Reshaping an antibody against a Pseudomonas thioredoxin family protein

The surface this antibody Fv covers on its target, a Pseudomonas thioredoxin family protein, centres on a helix near the N-terminus and extends to a second helix and nearby loops and strands. All structures and binding effects described here come from computation, not from experiment.

Target sequence: MPIRDVSEAEFNRAMHLLGMPALLYVWAPWCAPCRLFSPIYQQTVTPFPGVAAFRINAASAPQIQTALNLATVPAVLAFNRDGKETGRFIGLKNGQQLHEWVLAHLTTPAPPSPR

Starting design: VH: QVQLQQSGPGLVKPSGTLSLTCAVSGASGARFYEDSWVRQSPGRGLEWIGGIDGFGITNYSPSLKSRVTMSVDQPKNQFSLHLTSVTAADTAVYYCARSVHRKAYWGQGTLVTVSS VL: DIQLTQSPSSLSVSVGDRVTITCRASQATESELAWYQQKPGKAPKLLLYAASQLLSGVPSRFSGSGSGTDFTLTISSLQPEDFATYYCQHYSDDIFFGGGTKVEIK

Structure prediction before any mutation:
């Protein structure tokens, strides 16, 4: 799934209308670790099926950290299909760690096969 | 279930301010939602006035934005509409609504008449 | 600004008829289009969003289609409770309603 860059308002609109699991990556230009993590998020998350992937720049979304109770960035939050948060982490993960984290929080069962 | 209850005066003098409040009850704790005001007059049909979302971001109809504000009283789970400098063209039934998780909940409607 | 033009403005129909209502946007949209039903003296009721997605509890005789500038609401076999006014709404960057289509008994 392609990753959407969103504002606070765009993220809220997507999430209250969404019927699938979601990820939000929160980053900022002043965040040196974000330079390392941004390509990891892009490469690791894009191949996941059935997950809506977002990222938001805290520099242009001044309420996002307060609204989500985030002390620092980078951060990734996971949400189920009802828009409820199922997990979060702050800081870096490598691609394997991120992949395993996403599976643990957003595993969608395969649909039943038609008969 | 989520219920919306409107309150506010039904008569406003020309050049005055129209003020309405919507109280939300039933379900709480949703992170992602939009609270909005919509009005309806015989000559205009349904008209979206403005919204305020779960992040507190407001968005107002371009034709009304110079005269409209919305506010939230989070402890009371209420949101309000203020429309200034009203004229007879603002006479309408006003509805509040909450959009949350692919559902829409509506207030009962308030007829507001602008008349001297 | 995206303007929405509904047609027809009114319909006189009988129970059992197939009803088709169109909504045309002045600019292409990303299918962020909803359909509402409103009965006299009542608040609007959301029927569909994302052009074609039925809300839970909405009868299957209602369907929506379209993309870009042209959208359609269809009632496959009109029932007595379906006499109402129907509105389309664009809800992406700008939020606008169409002018409405009154579906009334013949």
């Amino acid at each position: 799934m392609p990753i959407r860059d969103v504002s606070e308002a765009e993220f809220n609109r997507a999430m209250h209308l969404l019927g699938m699991p979601a990820l939000l990556y929160v980053w900022a230009p002043w965040c040196a670790p974000c330079r390392l993590f941004s390509p990891i998020y892009q490469q690791t998350v894009t191949p996941f099926p059935g997950v809506a992937a977002f990222r938001i720049n805290a520099a242009s979304a001044p309420q996002i950290q307060t609204a989500l109770n985030l002390a620092t960035v980078p951060a990734v939050l996971a949400f189920n299909r009802d828009g409820k948060e199922t997990g979060r982490f702050i800081g870096l993960k490598n691609g394997q760690q991120l992949h395993e984290w996403v599976l643990a929080h957003l595993t969608t069962p395969a649909p039943p096969s038609p008969r | 279930q989520v219920q919306l209850q409107q309150s506010g005066p039904g008569l406003v003098k020309p050049s005055g301010t129209l003020s309405l409040t919507c109280a939300v009850s039933g379900a709480s704790g949703a992170r992602f939602y939009e609270d909005s005001w919509v009005r309806q007059s015989p000559g205009r049909g349904l008209e979206w006035i403005g919204g305020i979302d779960g992040f507190g971001i407001t968005n107002y109809s371009p034709s009304l934005k110079s005269r409209v504000t919305m506010s939230v009283d989070q402890p009371k789970n209420q949101f309000s509409l203020h429309l200034t400098s009203v004229t007879a063209a603002d006479t309408a039934v006003y509805y509040c609504a909450r959009s949350v998780h692919r559902k829409a909940y509506w207030g009962q409607g308030t007829l507001v008449t602008v008349s001297s | 600004d995206i303007q929405l033009t509904q047609s027809p403005s009114s319909l006189s129909v009988s129970v059992g008829d197939r009803v088709t209502i169109t909504c045309r946007a002045s600019q292409a949209t990303e299918s962020e289009l909803a359909w509402y039903q409103q009965k006299p003296g009542k608040a609007p009721k959301l029927l569909l969003y994302a052009a074609s997605q039925l809300l839970s509890g909405v009868p299957s005789r209602f369907s929506g289609s379209g993309s870009g500038t042209d959208f359609t609401l269809t009632i496959s076999s009109l029932q007595p409770e379906d006499f109402a006014t129907y509105y389309c709404q664009h809800y992406s960057d700008d939020i606008f309603f169409g002018g409405g289509t009154k579906v009334e008994i013949k």

HC and LC mark the antibody's heavy and light chains, each numbered sequentially, and residues without a chain label belong to the target. At the start, HC Phe32 and HC Phe55 both meet Phe11 and Asn12, CDR-H3 hydrogen-bonds to His16, and CDR-L3 reaches Arg13 and Leu17. Each round mutates the best design so far, and only improvements are carried forward.

1. Does the variant with HC Asp53Val and HC Phe55Thr bind less well than the starting design? Prediction: Yes, far less well. The HC Phe55 ring spans both helices, touching Glu8, Phe11, Asn12, Ile64 and Ala67, whereas threonine reaches only Ala67. HC Val53 stays against Asn12 and adds Ala9. Losing the aromatic bridge is the likelier cause, though the two mutations are not separated.

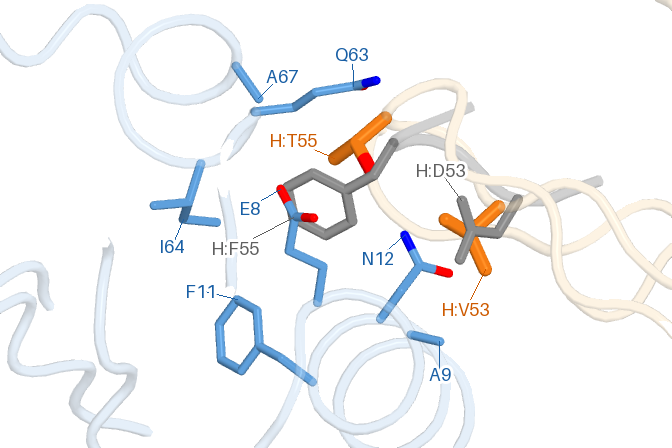
HC Phe55Thr and HC Asp53Val near Phe11, Asn12 and Ala67, with old side chains gray, new ones orange and target residues blue. Throughout, dashed lines are the polar contacts of just the one model drawn; the text follows the consensus of the predictions, so the two can differ.

2. Would HC Arg31Val, HC Phe32Tyr, HC Glu34Ser and HC Asp53Arg make a stronger or a weaker candidate? Prediction: Much weaker, it seems. The variant cannot be placed reliably, so its contacts are unknown. Beforehand, HC Arg31 hydrogen-bonds to the Ala67 backbone and HC Phe32 nestles among Phe11, Met15 and Phe79. A hydroxyl might be costly in that nonpolar patch, but any of these mutations could be responsible.

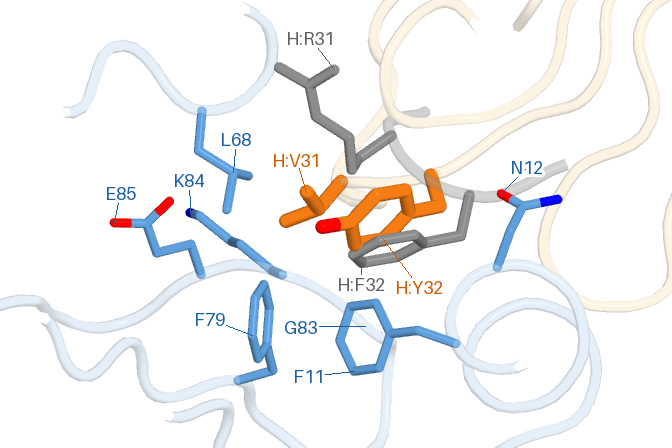
HC Phe32Tyr and HC Arg31Val with Phe11, Phe79 and Glu85.

3. How would you characterise the binding outcome of HC Phe32Ile with HC His101Gly? Prediction: Greatly impaired binding. No dependable arrangement of the complex emerges. The mutations remove both the ring beside Phe11 and Phe79 and the histidine side chain that meets Asp82. Glycine may also loosen CDR-H3 where its backbone pairs with that of His16.

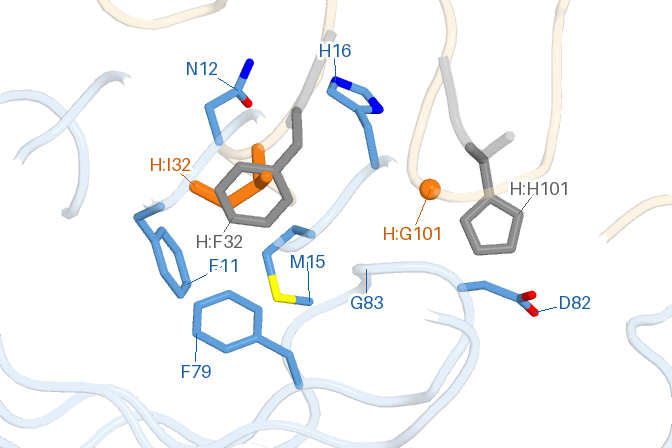
HC Phe32Ile and HC His101Gly with Phe11, His16, Phe79 and Asp82.

4. Does the variant with HC Gly54Ser and HC Ile57Val bind less well than the best design so far? Prediction: No, it binds better. HC Gly54 only grazes Asn12, while serine hydrogen-bonds to it. HC Val57 keeps the contact with Glu8 and adds Gln63. Meanwhile HC Arg31 trades its Ala67 bond for a salt bridge to Glu85, close to the like-charged Arg88. Giving the Asn12 amide another partner plausibly helps, and both mutations are kept.

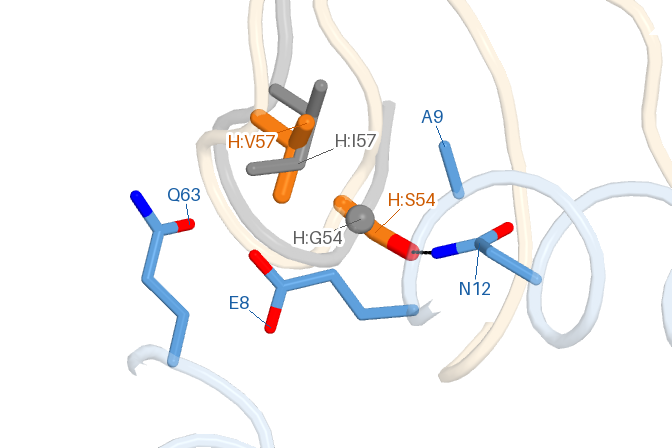
HC Ile57Val and HC Gly54Ser with Glu8, Asn12 and Gln63.

5. Would HC Tyr33Phe, HC Phe55Tyr, HC Val57Ile and LC Tyr49Phe give a stronger or a weaker candidate? Prediction: Far weaker, it seems. Each conservative swap gives something up. HC Phe33 loses the backbone hydrogen bond to Asn12, HC Tyr55 leaves Phe11, HC Ile57 leaves Gln63, and LC Phe49 has no hydroxyl for the Leu17 backbone. A new salt bridge from HC Arg102 to Asp82 apparently cannot compensate.

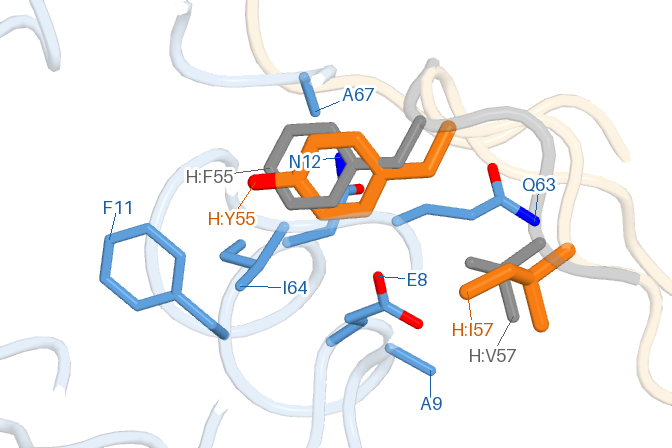
HC Phe55Tyr and HC Val57Ile with Glu8, Phe11 and Gln63.

6. What is the binding outcome of HC Val100Ala with LC Asp93Glu? Prediction: Essentially unchanged binding. HC position 100 only skims His16 with either side chain. LC Glu93 exchanges a hydrogen bond to Ser7 for one from its backbone to Arg13, and remains near the negative Glu10. The trade looks even, and neither mutation is kept.

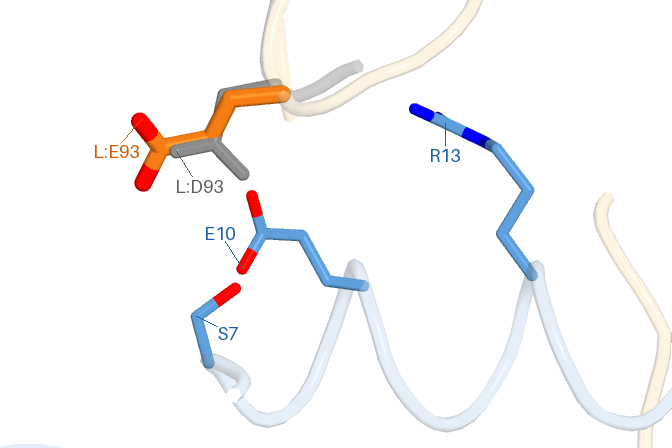
LC Asp93Glu with Ser7, Glu10 and Arg13.

7. Does the variant with HC Asn59Thr and LC Asp93Glu bind less well than the best design so far? Prediction: No, it binds better. HC Thr59 brushes Ala9 and Arg13, where asparagine has no lasting contact. LC Glu93 again bonds to Arg13, this time staying against Glu10, and HC Arg102 gains a salt bridge to Asp82. Comparison with round 6 hints that the threonine matters, though its faint contacts hardly explain why. Both mutations are kept.

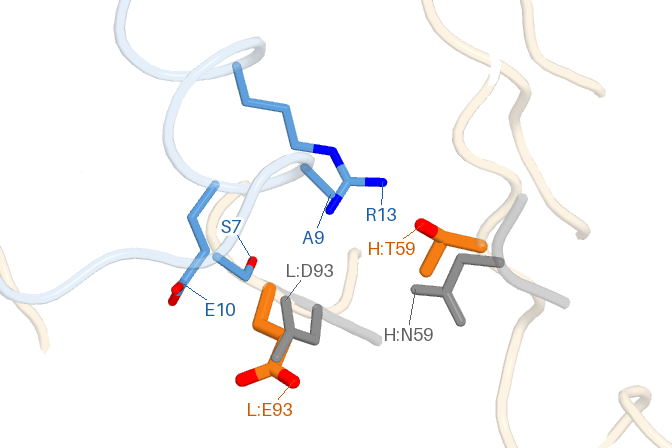
LC Asp93Glu and HC Asn59Thr with Ala9, Glu10 and Arg13.

8. Would HC Thr59Ile with LC Asp94Glu make a stronger or a weaker candidate? Prediction: Neither; it seems equivalent. Both positions lose a glancing contact with Arg13, and HC Ile59 stays just within reach of Ala9. They probably lie too near the rim for these swaps to count, and the mutations are set aside.

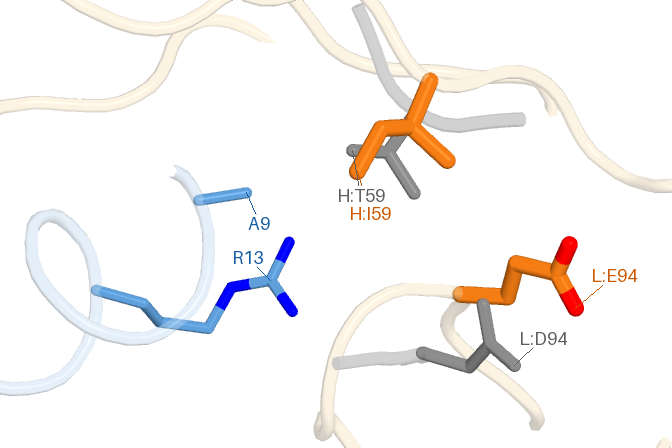
HC Thr59Ile and LC Asp94Glu with Ala9 and Arg13.

9. How does binding fare with HC Val57Thr, HC Ser99Thr, HC His101Gln and LC Glu32Phe? Prediction: About the same. HC Thr57 hydrogen-bonds to Glu8 but leaves Gln63. HC Thr99 rests against His16 and Leu17 without serine's hydrogen bond, and HC Gln101 keeps the backbone pairing with His16 while losing Asp82. LC Phe32 replaces a salt bridge to Arg4 with ring contacts to Arg4 and Ala14, as LC Glu30 takes over the bridge. Gains and losses may cancel, and nothing is kept.

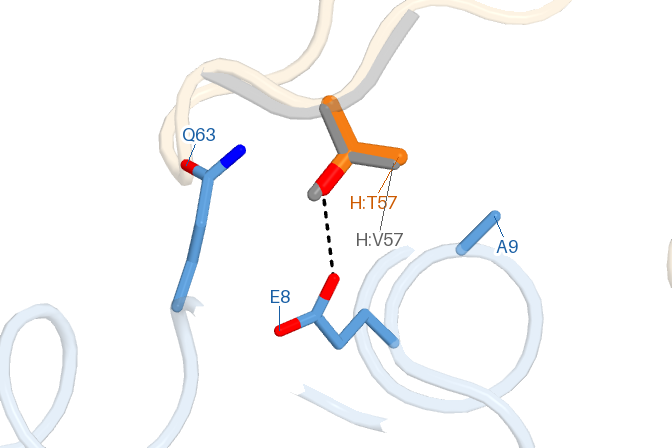
HC Val57Thr with Glu8, Ala9 and Gln63.

10. Does the variant with HC Ser54His, HC Val57Ser, LC Ser92His and LC Ile95Tyr bind less well than the best design so far? Prediction: Yes, far less well. Its position on the target is uncertain, leaving only the old contacts as clues. HC Ser54 bonds to Asn12, LC Ser92 bonds to Glu10 and Arg13, and LC Ile95 lies against Arg13. Rings at these positions may crowd the helix.

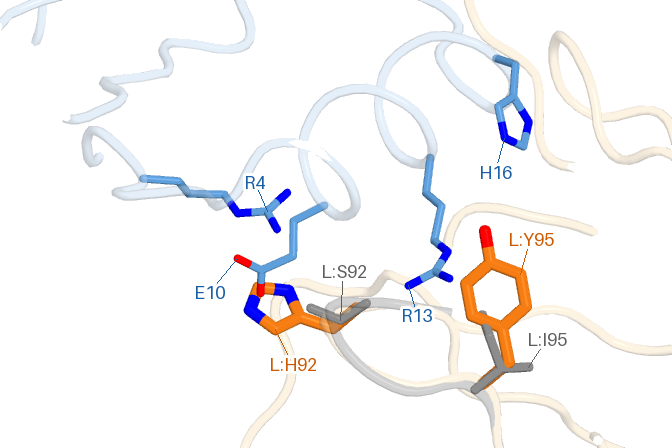
LC Ser92His and LC Ile95Tyr, overlaid on the earlier design's pose, with Glu10, Arg13 and His16.

11. Would HC Tyr33Pro with LC Ser92Tyr make a stronger or a weaker candidate? Prediction: Much weaker, it seems. Both positions keep their backbone hydrogen bonds, to Asn12 and Arg13 respectively. LC Tyr92 leans on Arg4 and Glu10 but loses serine's hydrogen bond to Glu10. The contacts do not account for so large a drop; proline may strain CDR-H1.

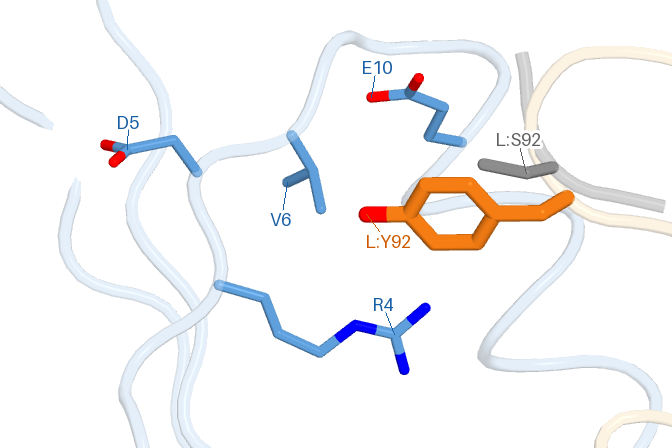
LC Ser92Tyr with Arg4 and Glu10.

12. How would you characterise the binding outcome of HC Tyr33Phe with HC Phe55Leu? Prediction: Impaired binding. As in round 5, HC Phe33 lacks the backbone bond to Asn12. HC Leu55 holds Asn12 and Ala67 but no longer reaches Glu8, Phe11 or Ile64, suggesting that hydrophobicity alone cannot replace a broad, flat ring.

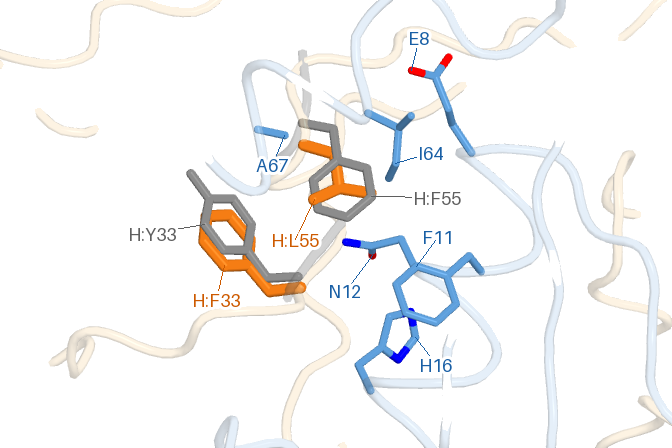
HC Phe55Leu and HC Tyr33Phe with Phe11, Asn12 and Ile64.

13. Does the variant with HC Tyr33Trp and LC Ile95Gln bind less well than the best design so far? Prediction: Yes, less well. HC Trp33 retains the backbone bond to Asn12, and LC Gln95 still lies against Arg13. Elsewhere, HC His101 slips off Asp82 while HC Arg102 gains Gly19. These small shifts offer no clear explanation.

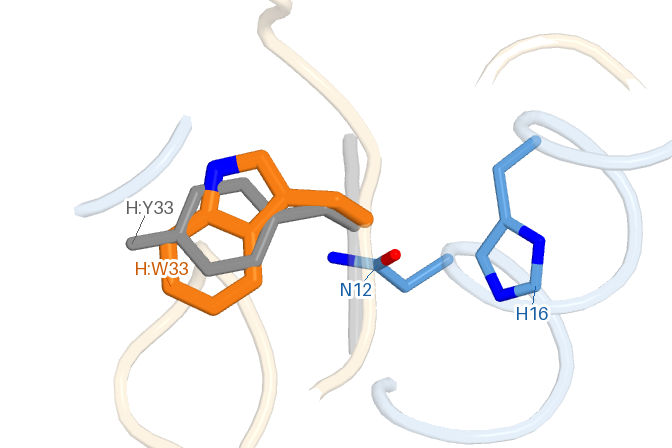
HC Tyr33Trp with Asn12 and His16.

14. Would HC Tyr33Ile with HC Phe55Met give a stronger or a weaker candidate? Prediction: Far weaker, it seems. HC Ile33 loses the hydrogen bond to Asn12. HC Met55 reaches Glu8, Ile64 and Ala67 but misses Phe11 and Asn12, and the backbone bonds around His16 rearrange. A looser hold on the middle of the helix is a plausible cause.

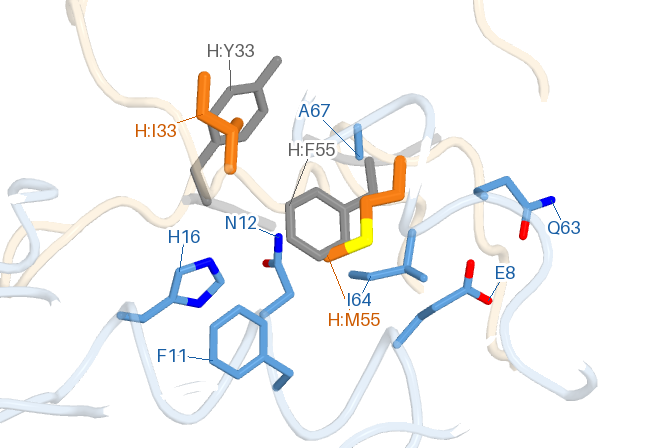
HC Phe55Met and HC Tyr33Ile with Phe11, Asn12, His16 and Ile64.

15. What is the binding outcome of HC Ser54Asp with HC Ser99Glu? Prediction: Impaired binding. HC Asp54 still bonds to Asn12, but HC Glu99 touches His16 without a hydrogen bond. HC Tyr33 loses its bond to Asn12, and HC Arg31 its salt bridge to Glu85. Carboxylates are harder than hydroxyls to strip of water, which may count against them here.

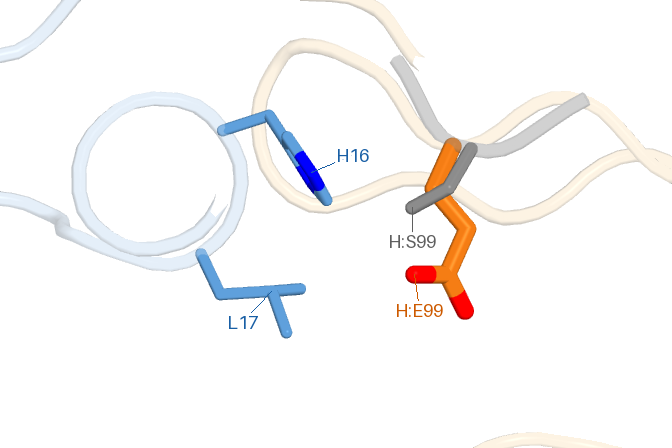
HC Ser99Glu with His16 and Leu17.

16. Does the variant with HC Asp53Asn, HC Ser99Thr, LC Glu32Phe and LC Tyr91Trp bind less well than the best design so far? Prediction: No, it binds better. Where LC Tyr91 meets only Leu17, tryptophan covers Arg13, Ala14, Leu17 and Leu18. LC Phe32 gives up a salt bridge to lie against Arg4 and Leu18, and LC Tyr49 and LC Ala50 also close around Leu18. HC Thr99 bonds to His16 through both backbone and side chain, although HC His101 lets go of it. HC Asn53 stays on Asn12. Burying the leucines probably helps, and all the mutations are kept.

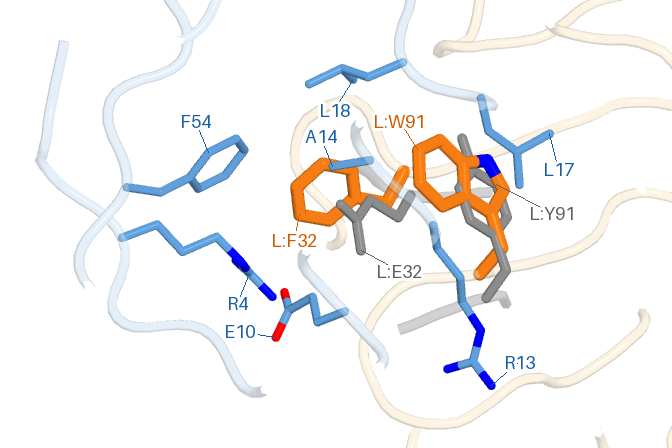
LC Tyr91Trp and LC Glu32Phe with Arg4, Ala14, Leu17 and Leu18.

17. Would HC Asn53Asp with LC Ser92Gly make a stronger or a weaker candidate? Prediction: Neither; it seems equivalent. HC Asp53 sits against Asn12 just as asparagine does. LC Gly92 loses Glu10 but keeps the backbone bond to Arg13, which needs no side chain. The reversal suggests that HC Asn53 contributes little to the gain in round 16. Neither mutation is kept.

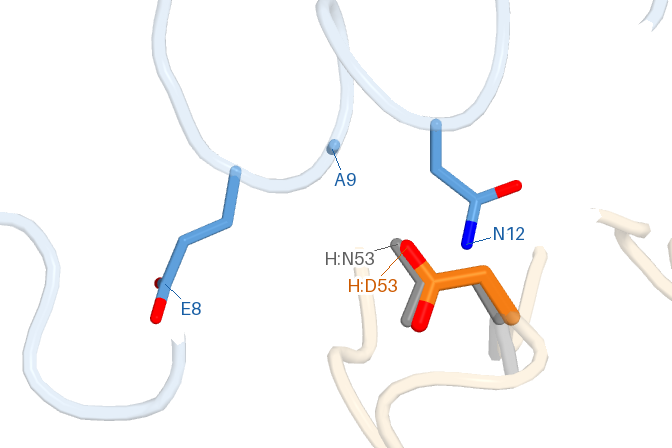
HC Asn53Asp with Glu8, Ala9 and Asn12.

18. How does binding fare with HC Asn53Arg and LC Ser92Lys? Prediction: Greatly impaired binding. HC Arg53 stretches across Ala9, Asn12 and Arg13, bringing positive charges together, and LC Lys92 loses the backbone bond to Arg13. HC Phe55 leaves Phe11, and HC Val57 leaves Glu8 and Gln63. Repulsion and bulk may be pushing CDR-H2 out of place.

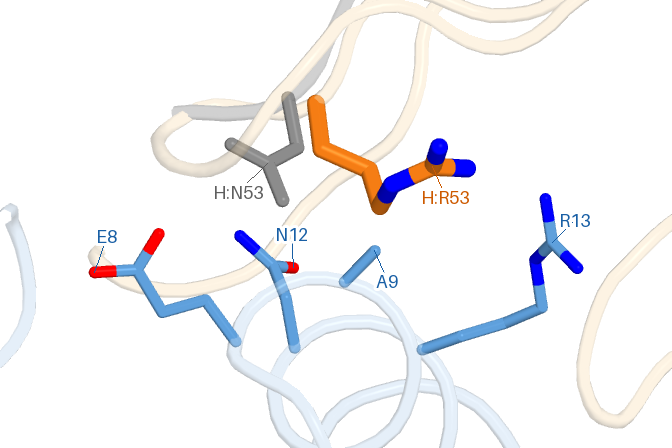
HC Asn53Arg with Ala9, Asn12 and Arg13.

The best design overall comes from round 16 and is predicted to bind far better than the start. It carries HC Asp53Asn, HC Gly54Ser, HC Ile57Val, HC Asn59Thr, HC Ser99Thr, LC Glu32Phe, LC Tyr91Trp and LC Asp93Glu.

Final design: VH: QVQLQQSGPGLVKPSGTLSLTCAVSGASGARFYEDSWVRQSPGRGLEWIGGINSFGVTTYSPSLKSRVTMSVDQPKNQFSLHLTSVTAADTAVYYCARTVHRKAYWGQGTLVTVSS VL: DIQLTQSPSSLSVSVGDRVTITCRASQATESFLAWYQQKPGKAPKLLLYAASQLLSGVPSRFSGSGSGTDFTLTISSLQPEDFATYYCQHWSEDIFFGGGTKVEIK

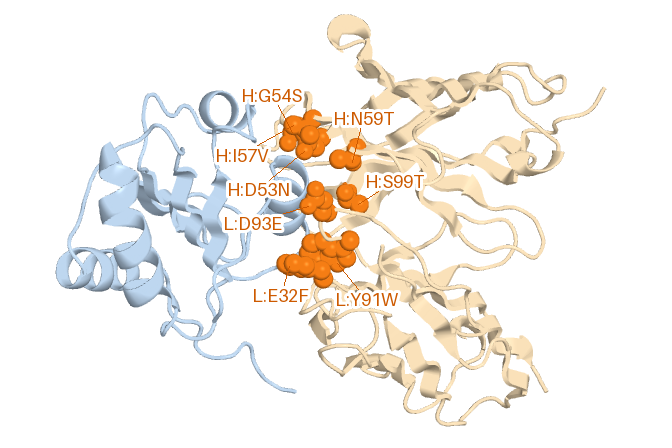
The final complex, with the target pale blue, the binder pale orange and side chains that differ from the start as orange spheres.

What does this target want from a binder? The predictions favor aromatic cover for its hydrophobic patches: HC Phe32 against Phe11, Met15 and Phe79, HC Phe55 between Phe11 and Ile64, and LC Trp91 with LC Phe32 around Leu17 and Leu18. Between those patches they favor hydrogen bonds, from HC Ser54 and the HC Tyr33 backbone to Asn12, and from a small hydroxyl residue at HC position 99 to His16. Compact residues suit HC position 53 (asparagine or aspartate) and LC position 92 (serine or glycine).

The predictions argue against replacing HC Phe32, HC Tyr33 or HC Phe55, even conservatively. They also disfavor arginine at HC position 53 beside Arg13, bulk at LC position 92, and a pair of acids at HC positions 54 and 99. Since every round combines mutations, these preferences for individual positions remain inferences.